# Point mutations in a minibinder against a DUF7694 domain-containing protein

The target is a bacterial DUF7694 domain-containing protein, and the sequence used may represent only one domain of it.

Target sequence: MKPVYLGEVWPGCKAYRFGECTVLVERHRKIGWHMSISHPNRYPTWDEIRDARYELVPDDVTMAMLLPPRREYVNLHQNCFHLHEIKE

The site spans a set of β-strands, together with nearby loops and a helical segment. The binder is a 66-residue miniprotein.

Starting binder sequence: GIRYLMFGMRPPKRPNETRFVKIERDGDRFIVRIADIDIDTDKVEAEIYNPTRDELEELLDELLRQ

Computed backbone of the complex, before any changes:
């Protein structure tokens, strides 16, 4: 499946349509790669997350799932997963 | 340094819209970036705010009400 590029939502952050999902990919000089994937009505599946990561982030980058923030923000994590670059 | 906090979507305003909210600390304030993407039309809209903590709580409450 090929992502469809939708442009930059803000400088350095590119948006893509990936099947039924929307994906943001950002490369931050200090933090590294960051990928967010969302669907309007449900959480993305693991296959969707894996395939988007494969297509949009270089293979040589180690990515980990960002843990949800504190409990008071739980509603802001509906339907979205975030991956971020880790070192070593 | 600044940590990226990318929150998941709250319910979108429209059935086929996704919303991304990124919140970063900016000293005693925050930088909030909001991107709305319509999955049917591929239309992209973006906003940026620079709230205090109290204003951030109000902003998020409003976004969740929409």
């Amino acid at each position: 499946m090929k992502p469809v590029y939708l442009g930059e939502v803000w400088p350095g952050c590119k948006a893509y349509r990936f099947g039924e999902c929307t994906v943001l990919v950002e490369r931050h000089r200090k933090i590294g790669w960051h990928m967010s994937i969302s669907h309007p009505n449900r959480y993305p599946t693991w296959d969707e997350i894996r395939d988007a990561r494969y297509e949009l982030v270089p293979d040589d980058v180690t990515m980990a799932m960002l843990l949800p923030p504190r409990r008071e923000y739980v509603n802001l994590h509906q339907n979205c997963f975030h991956l971020h670059e880790i070192k070593e | 340094g600044i940590r990226y906090l990318m929150f998941g979507m709250r319910p979108p305003k429209r059935p086929n819209e996704t919303r991304f909210v990124k919140i970063e600390r900016d000293g005693d304030r925050f930088i909030v970036r909001i991107a709305d993407i319509d999955i049917d039309t591929d239309k992209v809209e973006a906003e940026i705010y620079n709230p205090t903590r109290d204003e951030l709580e109000e902003l998020l409450d409003e976004l969740l009400r929409q």

All structures and outcomes here are computed predictions, and none comes from an assay.

In the starting model, binder Phe20 lies across target Thr22, Leu24, Ser36, Ser38 and Cys80. Binder Lys22 and Asp42 form salt bridges with target Glu26 and Arg17, respectively. Each candidate makes one mutation in the running best, which is initially this starting binder.

## I39N

Predicted affinity falls sharply with I39N, and the mutation is dropped. Binder Ile39 sits in a loop against target Pro40, whereas the asparagine candidate cannot be placed reliably on the target. A polar amide may be a poor partner for the nonpolar proline ring.

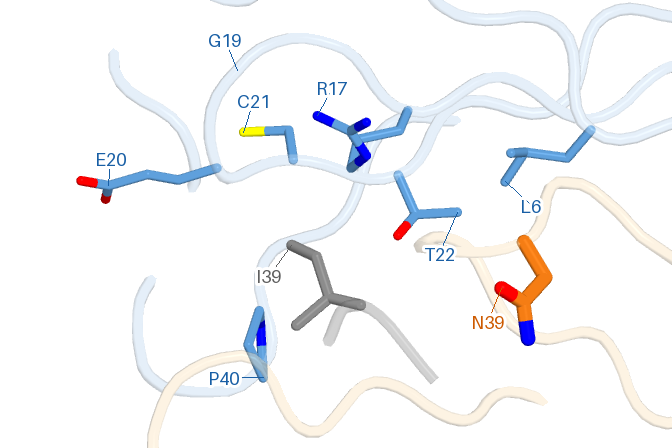
I39N is laid onto the earlier pose near target Glu20, Thr22 and Pro40, with the old side chain gray, the new one orange and target residues blue. Dashes in these pictures mark polar contacts in a single prediction; the text counts only contacts that most of the models share.

## R10H

The R10H candidate is predicted to bind more tightly and becomes the running best. Arg10, in a binder loop, has no consistent partner, while histidine rests against target Pro40. Binder Gly8 also gains a backbone hydrogen bond to target Gln78, although binder Thr18 loses its hydrogen bond to target Thr22 and its contacts with target Ser38 and His39. The compact ring probably settles here more readily than a long, flexible arginine.

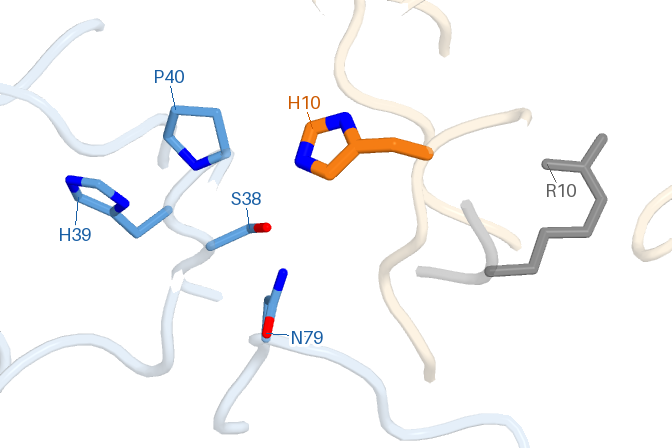
R10H is shown near target Ser38, His39, Pro40 and Asn79, with the old binder laid onto the new pose.

## G8V

With G8V, predicted affinity rises, and the mutation is carried forward. This position in the binder's first strand trades its backbone hydrogen bond to target Gln78 for contact with target Cys80. Binder Ile37 gains target Leu24, and binder Ile39 shifts from target Pro40 to Glu20 and Thr22. Valine adds nonpolar surface and favors strand geometry more than glycine does, and either property could contribute.

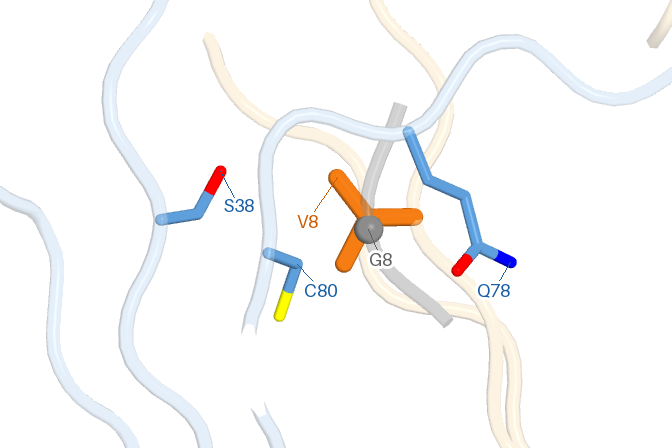
G8V is shown with target Ser38, Gln78 and Cys80.

## F7M

F7M raises predicted affinity and joins the running best. Both side chains contact target Leu76 from the binder's first strand. Nearby, binder Val8 and His10 gain hydrogen bonds to target Gln78, while binder Ile37 loses target Leu24. Flexible methionine may preserve the hydrophobic contact while letting the adjacent backbone align better with the target loop.

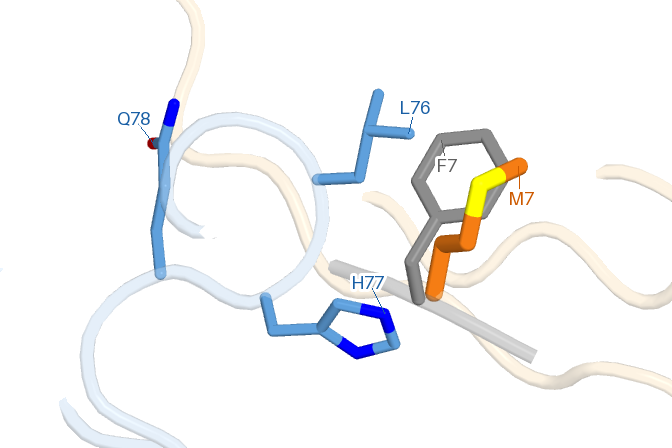
F7M is shown with target Leu76, His77 and Gln78.

## T18I

The T18I candidate is predicted to bind far more weakly and is set aside. In the binder's second strand, threonine contacts target Thr22, whereas isoleucine contacts target Pro40. Binder His10 picks up target Asn79 but loses packing and a backbone hydrogen bond with target Gln78. The larger side chain may disturb the seating of that histidine.

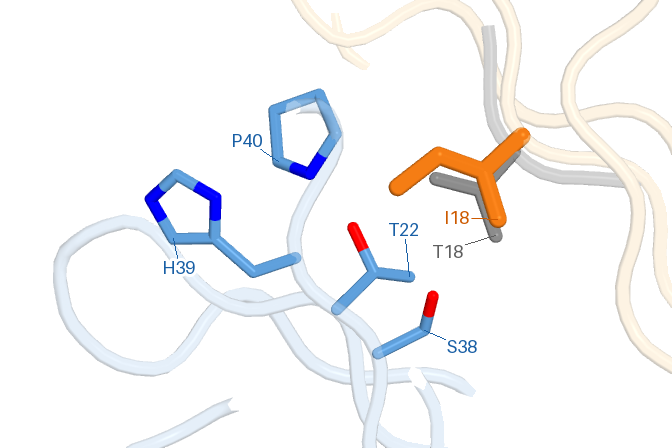
T18I is shown with target Thr22, Ser38, His39 and Pro40.

## R33H

Predicted affinity rises with R33H, giving a new running best. Like arginine, histidine meets target Trp10 from the binder's third strand. Binder Met6 gains contacts with target Trp10 and His34, and binder Tyr4 switches its hydrogen bond from target His34 to Glu26. A compact aromatic ring may suit the tryptophan while leaving room for neighboring side chains.

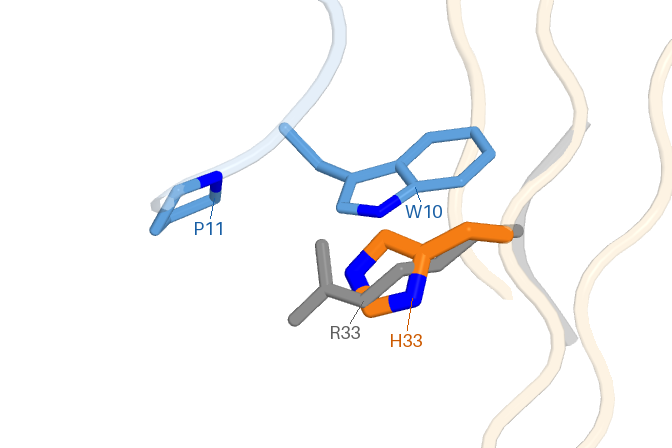
R33H is shown with target Trp10 and Pro11.

## F20Y

F20Y causes a large fall in predicted affinity and is not kept. Binder Phe20, in the second strand, covers target Thr22, Leu24 and Ser36. Tyrosine loses the Ser36 contact but reaches target Trp10 and hydrogen-bonds to target Ser38. Meanwhile, the hydrogen bonds from binder His10 to target Ser38 and from binder Tyr4 to target Glu26 disappear. The added hydroxyl may compete with the histidine for the same partner.

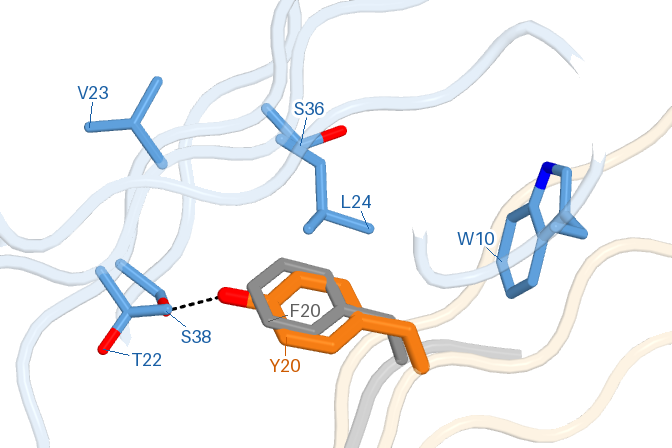
F20Y is shown with target Trp10, Thr22, Leu24, Ser36 and Ser38.

## T18I with R33H present

On the updated running best, T18I again lowers predicted affinity steeply and is discarded. Threonine only grazes target Thr22 and Ser38, and isoleucine adds just a marginal contact with target Pro40. Binder His10 loses hydrogen bonds to target His39 and Gln78, and binder Asp42 loses packing against target Arg17. Both T18I candidates thus suggest an indirect cost through the histidine.

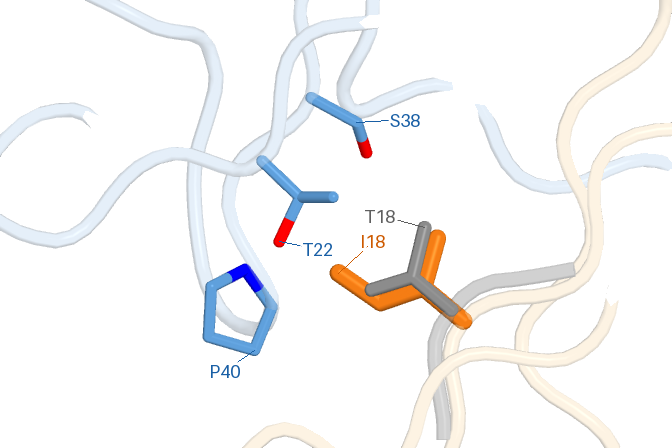
T18I is shown with target Thr22, Ser38 and Pro40.

## Y4R

Much weaker binding is predicted for Y4R, so the running best stands. From a binder loop, Tyr4 hydrogen-bonds to target Glu26 and nestles against target His28, Ile31 and His34. Arginine finds no lasting contact, and the pose shifts: binder Met6 loses target Trp10, His34 and His82 as packing partners, while binder Val21 meets target Val74 and Leu76. Although arginine could in principle pair with the glutamate, the tyrosine ring appears to help anchor the pose.

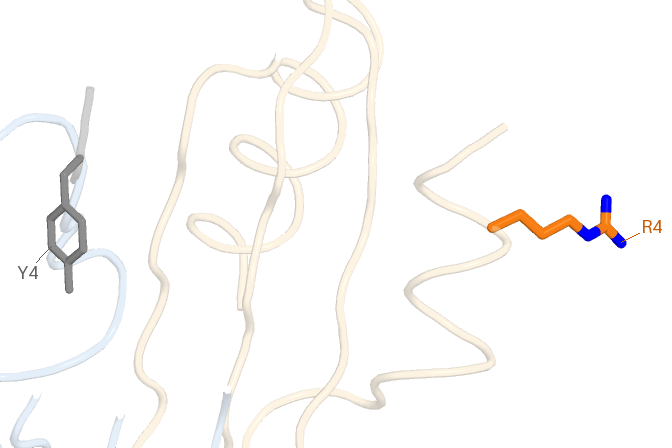
Y4R is shown with the old binder laid onto the new pose and no target residue close enough to draw.

## I37L

Predicted affinity falls sharply for I37L, which is not retained. Binder Ile37, in the third strand, contacts target Thr22, but the leucine candidate has no dependable binding arrangement. The two residues are isomers, so shape or the strand preference of a β-branched side chain may matter.

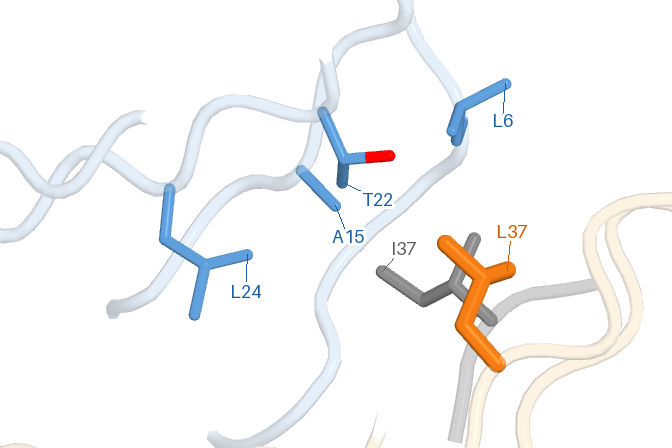
I37L is shown with target Leu6, Ala15, Thr22 and Leu24.

## H33D

The H33D candidate is predicted to bind much more weakly, and histidine stays. Aspartate still touches target Trp10, and binder Met7 gains target His77, so the contacts do not explain the loss. A small carboxylate may be a poorer partner for the electron-rich indole than either histidine or arginine.

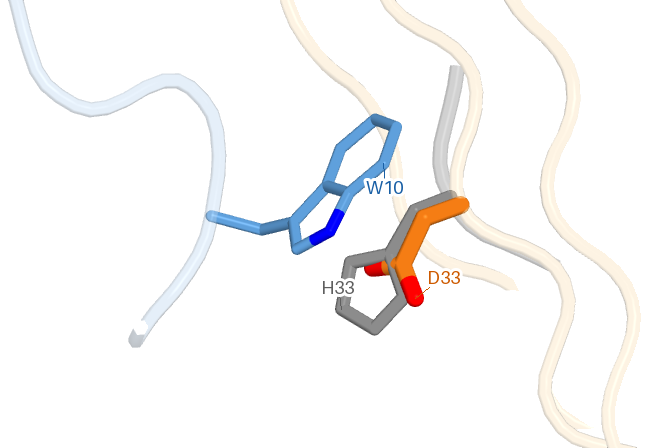
H33D is shown with target Trp10.

## A46I

A46I leaves predicted affinity essentially unchanged and is not adopted. In the binder's fourth strand, isoleucine turns a glancing contact with target Val9 into a fuller one. Binder Met7 gains target His77, but binder Met6 loses target Trp10, so the changes may offset one another.

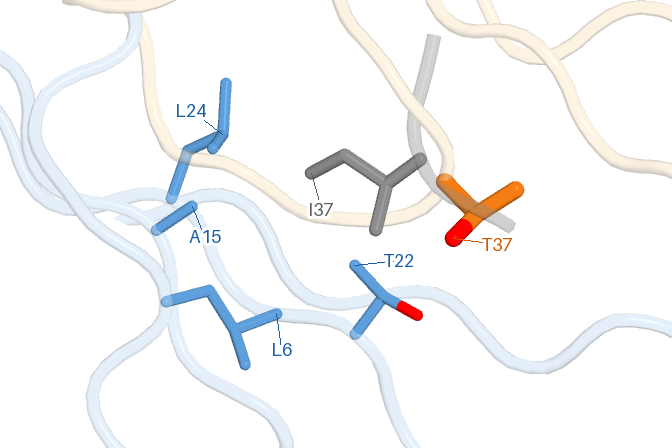
I37T is laid onto the earlier pose near target Leu6, Ala15, Thr22 and Leu24.

## I37T compared with A46I

I37T, which is tried just before A46I on the same running best, lowers predicted affinity greatly and is dropped. Binder Ile37 contacts target Thr22, but the threonine candidate cannot be positioned with confidence. Threonine keeps β-branching and leucine keeps hydrophobicity, yet neither suffices, suggesting that this position needs both. Binder position 46, by contrast, accepts either alanine or isoleucine.

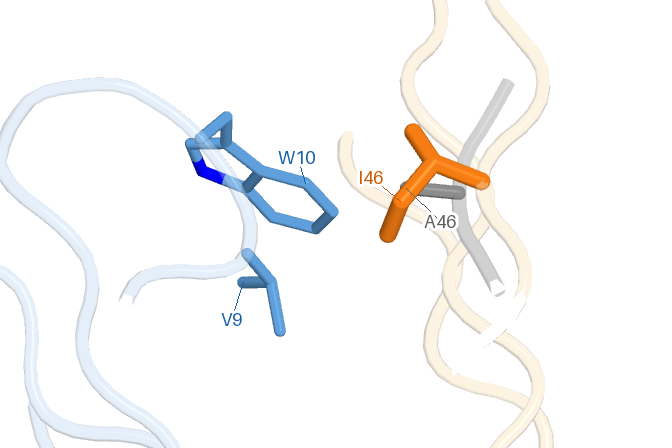
A46I is shown with target Val9 and Trp10.

## L64F

With L64F, predicted affinity falls, and leucine is retained. Leu64, in the binder helix, contacts target Asn75 and Leu76, while phenylalanine keeps only the latter. Binder Ile39 and Val44 gain target Thr22 and Leu6, respectively, but the rigid ring may fit this helical patch less well.

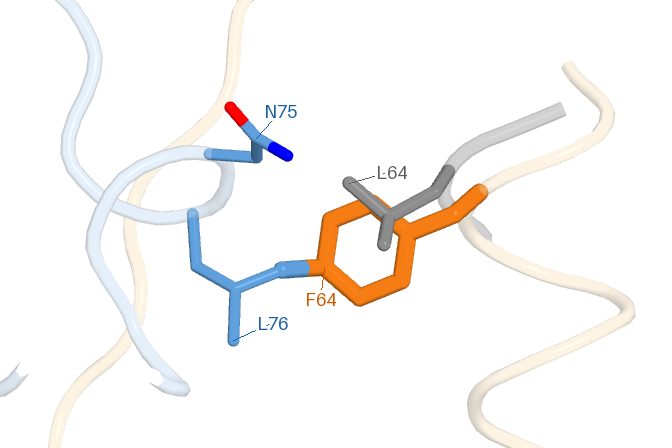
L64F is shown with target Asn75 and Leu76.

## E24I

The E24I candidate is predicted to bind far more weakly and is discarded. Binder Glu24, in the second strand, lies against target His28 and hydrogen-bonds to it. Isoleucine makes no persistent contact, and the hydrogen bond of binder Tyr4 moves from target Glu26 to His34. Losing the polar pairing is a likely cause.

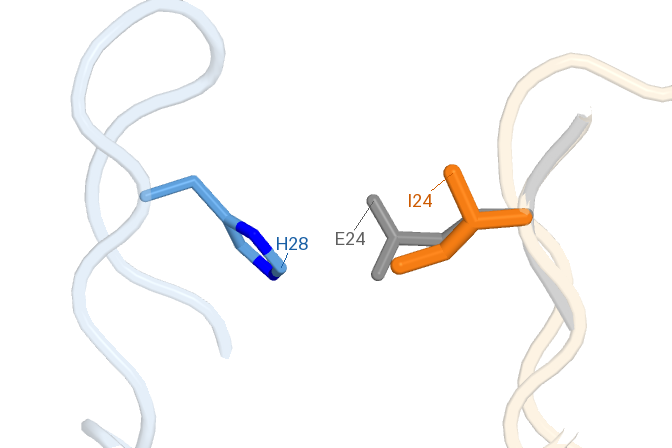
E24I is shown with target His28.

## F20W

F20W brings a steep fall in predicted affinity, leaving the running best unchanged. Tryptophan keeps the contacts of binder Phe20 and adds target Ser38 and Cys80. However, binder His10 loses hydrogen bonds to target Ser38, His39 and Gln78. As with tyrosine, the larger side chain seems to gain contact at the histidine's expense.

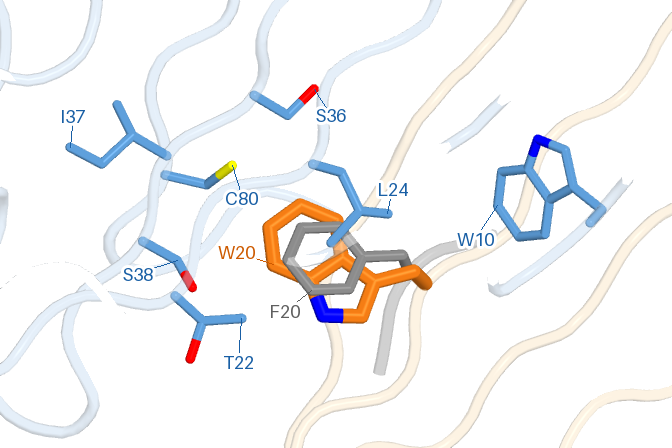
F20W is shown with target Thr22, Leu24, Ser36, Ser38 and Cys80.

## E24L

Predicted affinity falls sharply with E24L, which is not kept. Leucine loses the contact with target His28, and binder Tyr4 again gains a hydrogen bond to target His34. The similar results for leucine and isoleucine point to the missing carboxylate more than to branching.

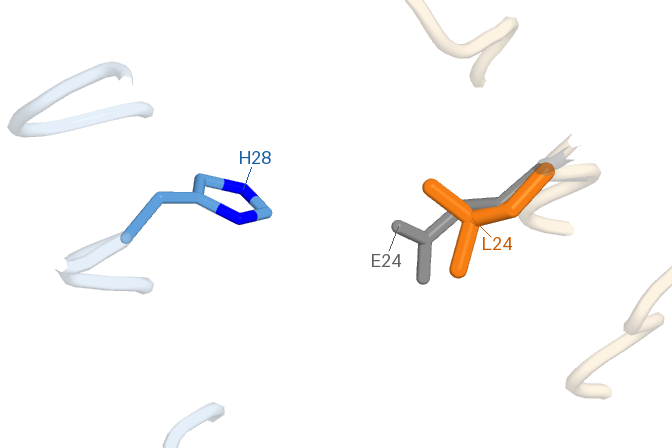
E24L is shown with target His28.

## The design carrying F7M, G8V, R10H and R33H

The overall best design combines these four mutations. It is predicted to bind far more tightly than the starting binder, and its interface is modelled with confidence.

Final binder sequence: GIRYLMMVMHPPKRPNETRFVKIERDGDRFIVHIADIDIDTDKVEAEIYNPTRDELEELLDELLRQ

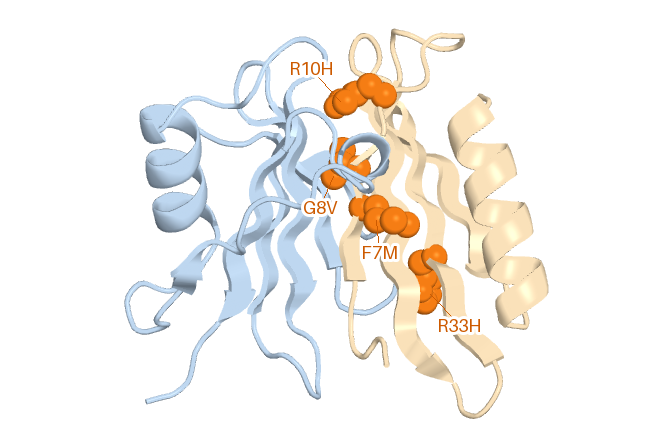
The final complex is shown with the target pale blue, the binder pale orange and the side chains that differ from the start as orange spheres.

## What this target wants from a binder

The predictions favor nonpolar side chains along the binder's first strand, with flexible Met7 against target Leu76 and β-branched Val8 against target Cys80. In the following loop, they favor binder His10, which rests on target Pro40 and hydrogen-bonds to target Ser38, His39 and Gln78.

Over the target strands, the preferred binder residues are Phe20 and Ile37, flanked by hydrophobic Ile39 at target Pro40 and Leu64 at target Asn75 and Leu76. Binder His33 offers a compact ring to target Trp10, while binder Tyr4 and Glu24 supply hydrogen bonds to target Glu26 and His28. The salt bridges of binder Lys22 and Asp42 remain in the final model, although no mutation tests them.

The predictions disfavor added bulk at binder positions 18, 20 and 64, arginine at 4, aliphatic residues at 24, aspartate at 33, leucine or threonine at 37, and asparagine at 39. Extra contact is not expected to help when it costs binder His10 its hydrogen bonds.